# An antibody Fv against a bacterial DUF5659 domain-containing protein

Our target was a bacterial DUF5659 domain-containing protein: MKPDKIKNNHITTDDLAFSAYLKMKGYLLIKSDQKKSKSTFTFEVDEDVSQLKVEFINSEFVKFYNEMRNLKKMISVK

The starting Fv, with its heavy chain (HC) and light chain (LC) each numbered sequentially, was: VH: QITLKESGPTLVKPTQTLTLTCTFSGFSLSTKVSSASWIRQPPGKALEWLASIYSEGHTNNNPSLKSRLTVTKDTSKNQVVLTMTNMDPVDTATYYCARRTFGGGGHSGMDVWGQGTLVTVSS VL: DIQMTQSPSSLSTSVGDRVTITCRASQGIYKNLAWYQQKPGKAPKLLIYAASTLQSGVASRFSGSGSGTDFTFTISSLQPEDVATYFCQQYSNVLWTFGQGTKLEIK

In silico complex, binder last:
Amino acid sequence: MKPDKIKNNHITTDDLAFSAYLKMKGYLLIKSDQKKSKSTFTFEVDEDVSQLKVEFINSEFVKFYNEMRNLKKMISVK
Amino acid sequence: QITLKESGPTLVKPTQTLTLTCTFSGFSLSTKVSSASWIRQPPGKALEWLASIYSEGHTNNNPSLKSRLTVTKDTSKNQVVLTMTNMDPVDTATYYCARRTFGGGGHSGMDVWGQGTLVTVSS
Amino acid sequence: DIQMTQSPSSLSTSVGDRVTITCRASQGIYKNLAWYQQKPGKAPKLLIYAASTLQSGVASRFSGSGSGTDFTFTISSLQPEDVATYFCQQYSNVLWTFGQGTKLEIK
Repeated sequence: MKPDKIKNNHITTDDLAFSAYLKMKGYLLIKSDQKKSKSTFTFEVDEDVSQLKVEFINSEFVKFYNEMRNLKKMISVK
Repeated sequence: QITLKESGPTLVKPTQTLTLTCTFSGFSLSTKVSSASWIRQPPGKALEWLASIYSEGHTNNNPSLKSRLTVTKDTSKNQVVLTMTNMDPVDTATYYCARRTFGGGGHSGMDVWGQGTLVTVSS
Repeated sequence: DIQMTQSPSSLSTSVGDRVTITCRASQGIYKNLAWYQQKPGKAPKLLIYAASTLQSGVASRFSGSGSGTDFTFTISSLQPEDVATYFCQQYSNVLWTFGQGTKLEIK
């Protein structure tokens, strides 16, 4: 008898870009928490967290996000 | 075949506490891959989301109902329980439980609903 | 709080006609929107999720489109069994909200 493949059924992250990626992939946002100076987002998932992170890192969304950060750095007060 | 059934009182007096139970069949809540929600519908009115309980046990309640709502999960009985305090005639509605499962992209809407139970709040 | 404004509130049309119902969100929800059908005395039935994905077992005459704030639900050719009230629902944040519903009748 194989046990059910219950790995992580949620991901909690403070990475805004990764959180936006998860929303766009259709994962359900179940909690948002702002404590002290840190915001975290929790999503309900049924996939391996490592696999989702690898997909994110290799996505066009990360390229878009990085270019947006580069532009912000160009216009910020050094 | 996954089915949900609501059970509890159909008549409640004002100020009393309502307790409704949603029983899952064909699916084990101990697998922790599903979330459950309570939704109500006053006669002839729109659906109103009340609360959800997720696989990891976190709950979200509709803020318009504040702390009147408590949702708990009893995996040994395969049940989700809604408790709603201080009932008022405006809370008269059909109460549904529903389950969300995963679909394309890792989520779906609420794909399995109970038949609903009408709760009348009257003196 | 994300408000969902649904239109029209009621609609009467003929068998075989194309039916269009719209839903507008008060802020961007990307594609985090579902459509439900509810017949009198029955629980809602999920038809569409993720704005445009047809739920398994749902007839292909039903479709959805849209992203952001403006969403459309379509029945390509109305059938007698499609008489119902239709609701949209957003799930973009932790506080879920439904549209007010569109009552569909056959004249």

All structures and binding outcomes here are predictions, with no measurements behind them.

## The CDR loops and target residues 23 to 31

Our first trial combined HC H107→T in CDR-H3 with LC Y91→V in CDR-L3. Predicted binding was reduced. The histidine had hydrogen-bonded to the backbone of target G26 and lain against Y27, while the tyrosine had covered target L28. The variant could not be placed reliably, so we can only infer that short, branched side chains fell short of where the rings had reached. The starting design remained the template, the running best on which the next trial was built.

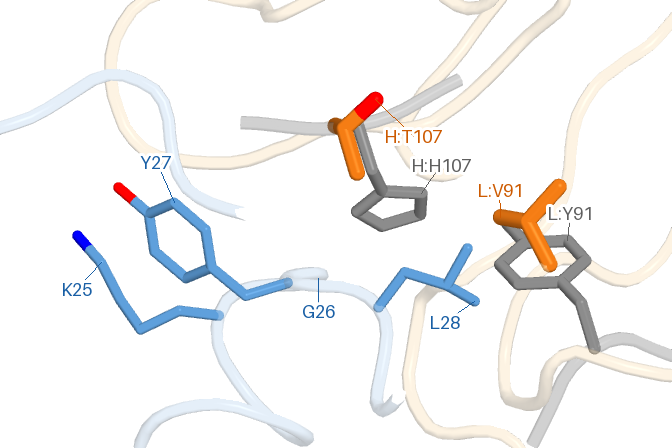
HC H107→T and LC Y91→V, with old side chains in gray, new ones in orange, and target K25, G26, Y27 and L28 in blue. The close-ups each come from a single predicted structure, whose polar contacts are dashed; the description keeps to bonds found in a majority of the models.

With HC S35→Y, HC R100→W and LC V94→L, trial 2 underperformed in silico. In the template, the serine grazed target E44, the arginine rested on target L28, and the valine fitted against target L29, I30 and K31. Every mutation added bulk, so crowding is plausible, but there was no dependable model of the new complex to show it.

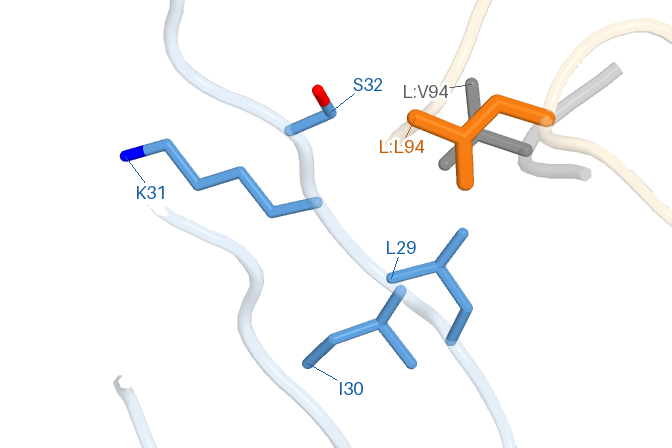
LC V94→L beside target L29, I30, K31 and S32.

Trial 3 paired HC G106→Y with LC N93→E, and predicted affinity fell. Both original residues had been marginal contacts, the glycine near target G26 and Y27 and the asparagine near target L29. Such light contacts do not explain the loss, and the positions of the new side chains were uncertain.

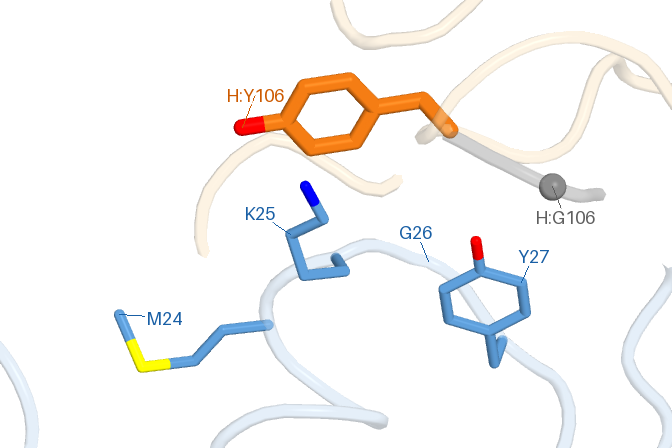
HC G106→Y with target M24, K25, G26 and Y27.

Next came HC S34→Y and LC S92→M, and the modelled interface deteriorated sharply. HC S34 had only brushed target E44, but LC S92 had hydrogen-bonded to target K23 through both backbone and side chain. Methionine has no hydroxyl to offer that lysine, and tyrosine may have been too large beside the glutamate. Either could have mattered, since no convincing binding geometry emerged.

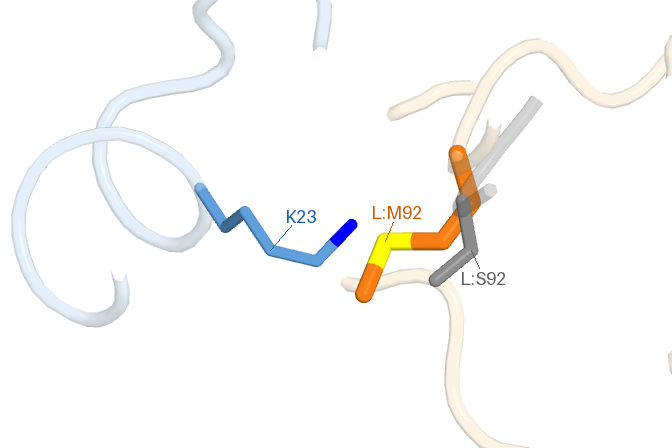
LC S92→M next to target K23.

In trial 5, HC Y54→V and HC R100→S were together predicted to be very harmful. The CDR-H2 tyrosine had leaned on target I30 and E44, and the CDR-H3 arginine on target L28. Shortening both probably uncovered hydrophobic target surface, although the variant's placement was too doubtful to confirm this.

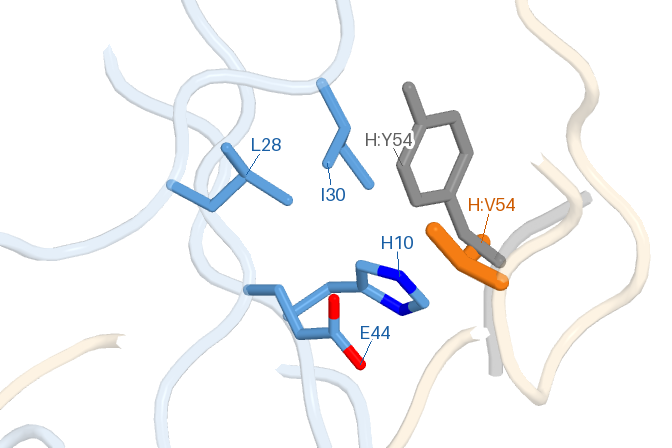
HC Y54→V with target H10, L28, I30 and E44.

Trial 6 made the mutations HC H58→E and HC H107→N, which lowered predicted affinity. Each histidine had combined packing with a hydrogen bond to the target's main chain: HC H58 bonded to target I30 and touched K31, and HC H107 bonded to target G26 and touched Y27. The replacements can form hydrogen bonds too, so ring shape may have been what was missing. Without a trustworthy structure, that remains a guess.

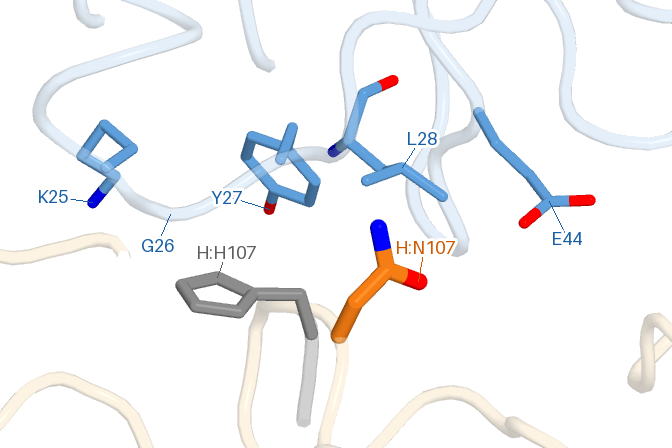
HC H107→N with target K25, G26, Y27, L28 and E44.

## CDR-L1, CDR-H3 and the loop around target G26

Trial 7 brought HC S55→K together with LC N32→F, and predicted binding was improved. The asparagine had scarcely reached target K23, whereas the phenylalanine spread across K23, G26 and Y27. A flat ring suits such a surface, made of a lysine's hydrocarbon stem, exposed backbone and an aromatic neighbour. The new HC lysine gave up the serine's hydrogen bonds to target E44 and found no lasting partner.

The Fv also shifted. HC S34 now bonded to target E44, LC Y30 bonded to the backbone of target M24, and HC F102 reached target N8, while HC H107 left target Y27 and LC W96 left target L28. The new ring is a tempting explanation, but the mutations were not separated. Both went into the template.

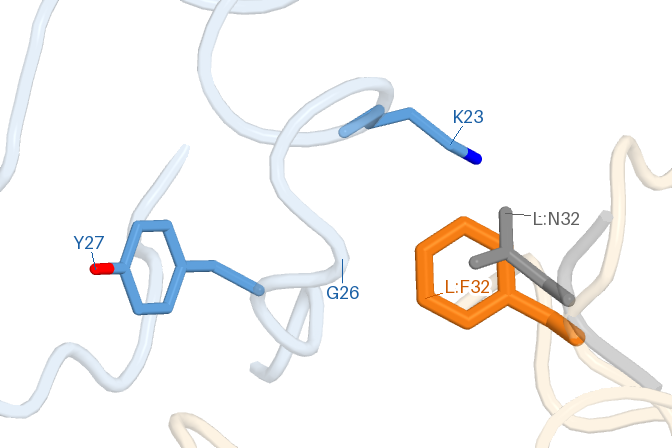
LC N32→F beside target K23, G26 and Y27.

On that background, HC K32→S, HC F102→P and HC G106→I improved the modelled interface. The isoleucine settled against target G26, and their backbones formed a hydrogen bond, a natural way to engage a residue with no side chain. The proline kept only a faint touch on target D4 and I6, where phenylalanine had packed against I6 and N8. HC position 32 made no stable contact in either form. Elsewhere, HC S34 lost its bond to target E44 and HC H107 its packing on target G26. The isoleucine's contacts may have outweighed these losses, and all three mutations were carried forward.

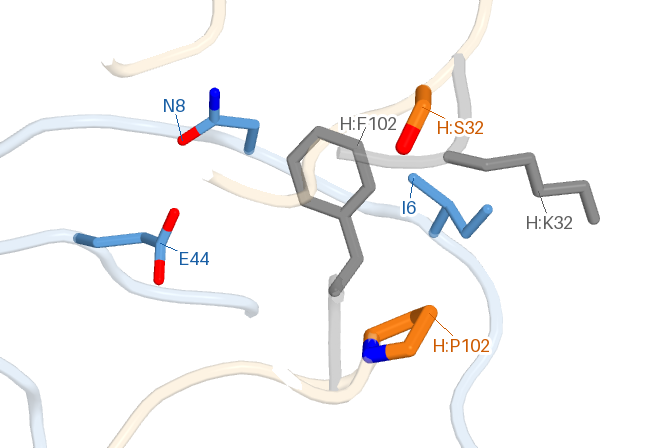
HC F102→P and HC K32→S with target I6, N8 and E44.

Trial 9, HC E56→D with LC F32→Q, underperformed the new template in silico. The aspartate added a hydrogen bond to target H10, and the glutamine added one to the backbone of target K23. However, the ring's coverage of target G26, Y27 and L28 disappeared, as did the backbone bond from HC I106 to target G26. The new bonds apparently did not compensate, even with LC Y91 and LC W96 closing onto target L28 and HC I106 onto target Y27.

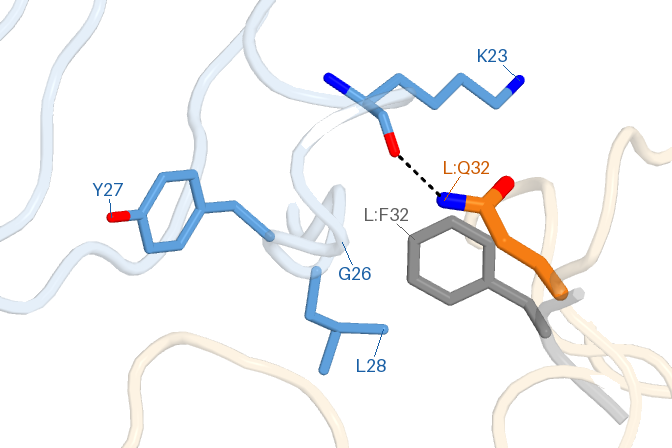
LC F32→Q with target K23, G26, Y27 and L28.

When HC Y54→F was paired with LC F32→I, predicted binding was essentially unchanged. Phenylalanine met target I30 as tyrosine had, suggesting that the hydroxyl was dispensable. The isoleucine held only target K23, but HC S34 regained its bond to target E44 and LC V94 reached target S32, perhaps offsetting the smaller footprint. The template stayed as it was.

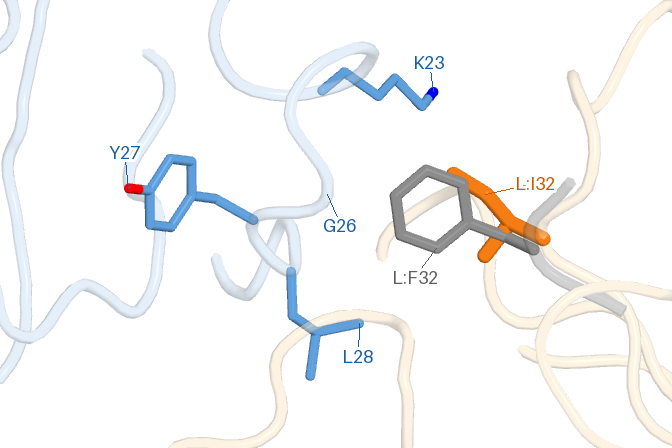
LC F32→I with target K23, G26, Y27 and L28.

## Around target L28, L29 and I30

Trial 11 changed a single residue, HC R100→Y, and predicted affinity fell steeply. In this template, the arginine both lay against target L28 and formed a salt bridge with target E44. Tyrosine preserved the packing but lost the charge pairing. We can infer that a long, flexible, positive side chain suited this spot between a leucine and a glutamate better than a rigid, neutral ring.

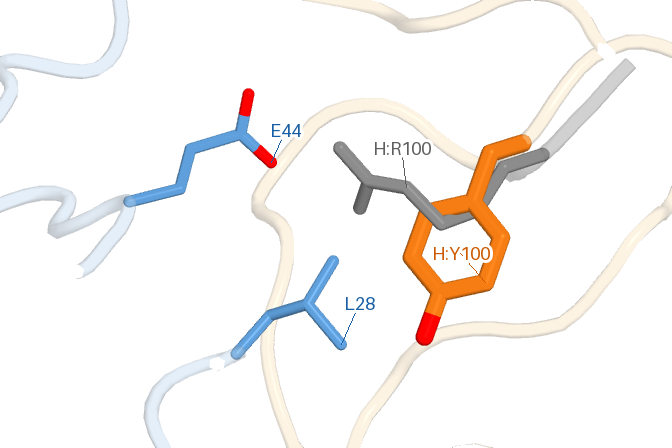
HC R100→Y with target L28 and E44.

The combination of HC Y54→H and HC G105→Y was predicted to be harmful. Histidine still touched target I30, although it is a more polar partner for an isoleucine. The glycine had skimmed target G26, Y27, L28 and E44, whereas the tyrosine replacing it made no persistent contact, and neighbouring HC I106 stopped packing against target G26. The added bulk may have disturbed CDR-H3.

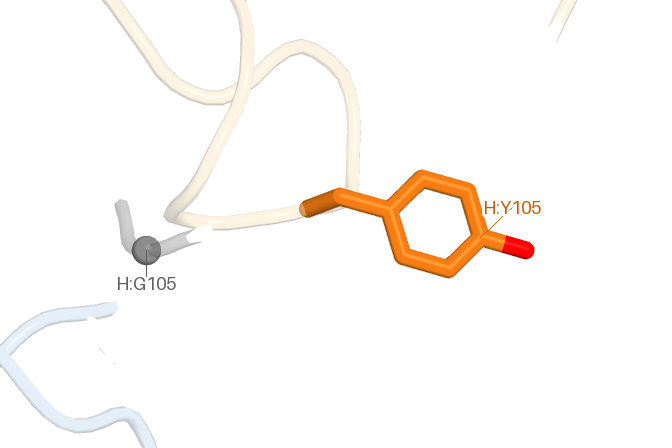
HC G105→Y, with the old binder laid onto the new pose and no target residue near enough to draw.

In trial 13, HC S32→G and HC Y54→V reduced predicted binding. Neither serine nor glycine engaged the target steadily. Valine kept contact with target I30, but nearby HC H58 lost its bond to that residue's backbone. Perhaps a ring supported CDR-H2 better, or perhaps glycine loosened CDR-H1.

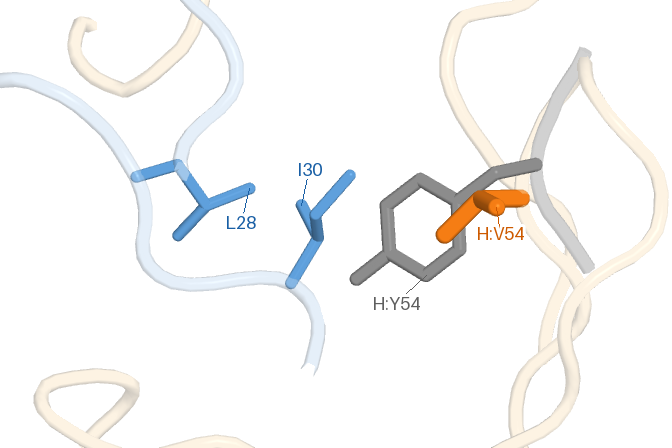
HC Y54→V beside target L28 and I30.

Then came LC N93→P alone, and the modelled interface deteriorated badly. The asparagine had hardly touched target L29, and the variant had no reliable placement, so the contacts give no direct explanation. But consider the neighbours: LC S92 bonded to target K23, and LC V94 sat against target L29 to K31. Proline restricts the backbone and removes its amide hydrogen, which could have put both out of position.

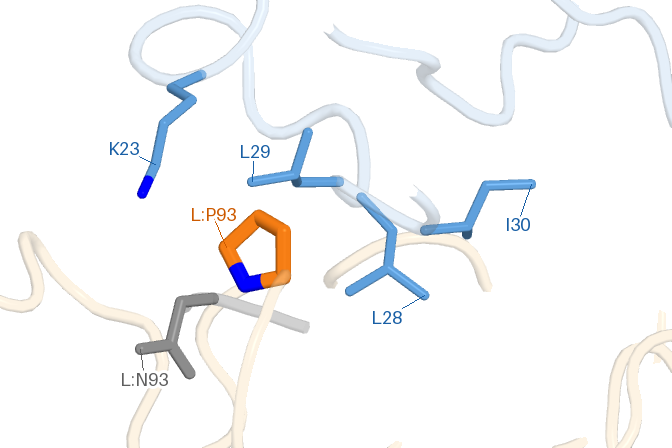
LC N93→P laid onto the earlier design's pose, with target K23, L28, L29 and I30.

## CDR-H3, its neighbouring loops and target E44

Trial 15, HC P102→F, restored the starting residue, and predicted affinity rose. Where proline had just skirted target D4 and I6, the ring packed against target N9, E44 and D46. HC S34 and the backbone of HC G103 both gained hydrogen bonds to target E44, although HC E56 left target H10 and HC H58 lost its bond to target I30. Phenylalanine probably offered a broader surface and a less constrained loop. This suggests that trial 8 had advanced in spite of its proline. HC F102 joined the template.

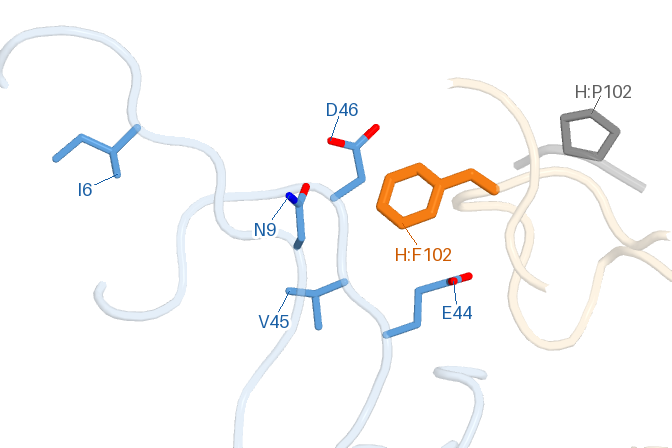
HC P102→F with target I6, N9, E44, V45 and D46.

Trial 16 combined HC H58→W, HC I106→E and LC F32→L, and it underperformed by a wide margin in silico. Tryptophan touched target I30 as well as K31. The glutamate, however, gave up the isoleucine's hold on target G26 and merely grazed K25, while the leucine left target G26 and Y27 and scarcely met K23. The Fv moved, bringing LC Y91 and LC W96 onto target L28 but separating HC F102 from target N9. The bonds from HC G103 to target E44 and from LC Y30 to target M24 also broke. Losing the grip around target G26 from both chains seems a likely cause.

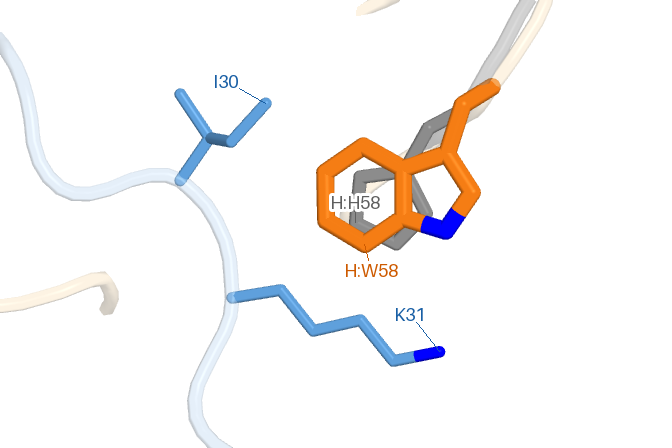
HC H58→W with target I30 and K31, the old binder laid onto the new pose.

With LC F32→H and LC Y91→M, predicted binding was greatly reduced. Histidine stayed against target K23 and bonded to its backbone but abandoned G26 and Y27, much as glutamine had. Methionine pressed onto target L28, which the tyrosine had only brushed, and HC R100 exchanged that leucine for a salt bridge with target E44. CDR-H2 recovered its contact with target H10 and its bond to target I30, yet HC F102 lost target N9 and HC G103 lost its bond to target E44. These light-chain mutations may therefore have acted partly by rearranging CDR-H3.

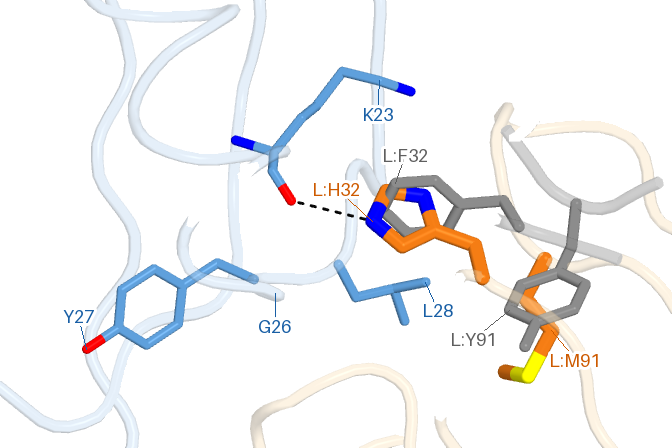
LC F32→H and LC Y91→M with target K23, G26, Y27 and L28.

Trial 18 was HC G105→F on its own, and it was predicted to be severely harmful. The glycine had passed lightly over target G26, L28 and E44. The ring found no stable partner, and the Fv shifted. HC F102 slid from target N9 and D46 toward N8, and HC G103 lost its bond to target E44. A salt bridge from HC R100 to target E44 and packing of HC H107 on target Y27 did not make up for this. Together with the earlier tyrosine, this suggests that the loop needed glycine's small size or flexibility here.

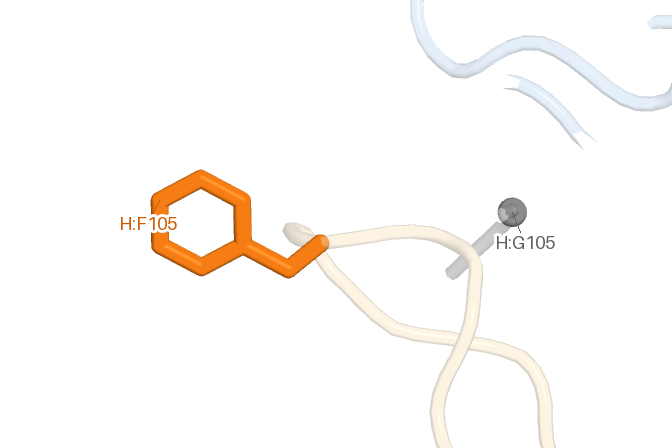
HC G105→F, with the old binder laid onto the new pose and no target residue within drawing range.

## What the target wants from a binder

The best design came from trial 15 and far outperformed the start in silico, although its interface was modelled with only moderate confidence. It carried HC K32→S, HC S55→K, HC G106→I and LC N32→F.

Its sequence was: VH: QITLKESGPTLVKPTQTLTLTCTFSGFSLSTSVSSASWIRQPPGKALEWLASIYKEGHTNNNPSLKSRLTVTKDTSKNQVVLTMTNMDPVDTATYYCARRTFGGGIHSGMDVWGQGTLVTVSS VL: DIQMTQSPSSLSTSVGDRVTITCRASQGIYKFLAWYQQKPGKAPKLLIYAASTLQSGVASRFSGSGSGTDFTFTISSLQPEDVATYFCQQYSNVLWTFGQGTKLEIK

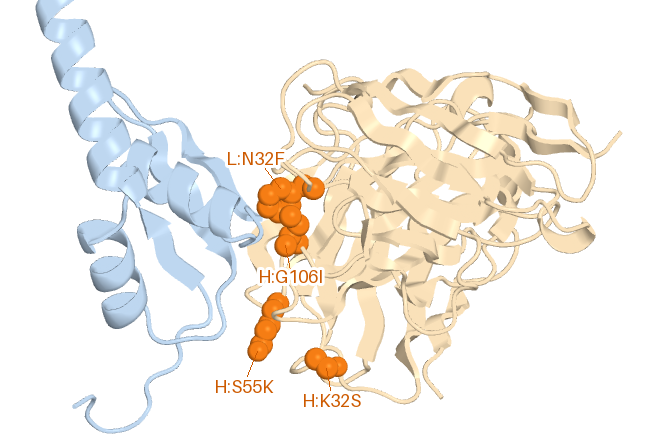
The whole final complex, with the target in pale blue, the binder in pale orange, and side chains that differ from the start as orange spheres.

So what should we take away? Around target K23 to Y27, the predictions favored hydrophobic packing combined with hydrogen bonds. LC S92 bonded to target K23, LC Y30 to the backbone of target M24, and HC I106 to the backbone of target G26. Phenylalanine gave the broadest coverage from LC position 32, though isoleucine was tolerated in one pairing, and that position was never changed alone.

Along target L28 to K31, they favored arginine at HC 100, tyrosine or possibly phenylalanine at HC 54, and a compact valine at LC 94. HC H58 rested on target K31, and HC N60 bonded to the backbone of target I30. At target E44, they favored phenylalanine at HC 102, with hydrogen bonds from a small serine at HC 34 and from the backbone of HC G103. A salt bridge to that glutamate was not sufficient, since it also appeared in much poorer variants.

The clearest things to avoid, judging by single mutations, were proline at LC 93 or HC 102, a bulky ring at HC 105, and tyrosine in place of HC R100. More tentatively, the predictions disfavored polar side chains at LC 32, even when they added a hydrogen bond.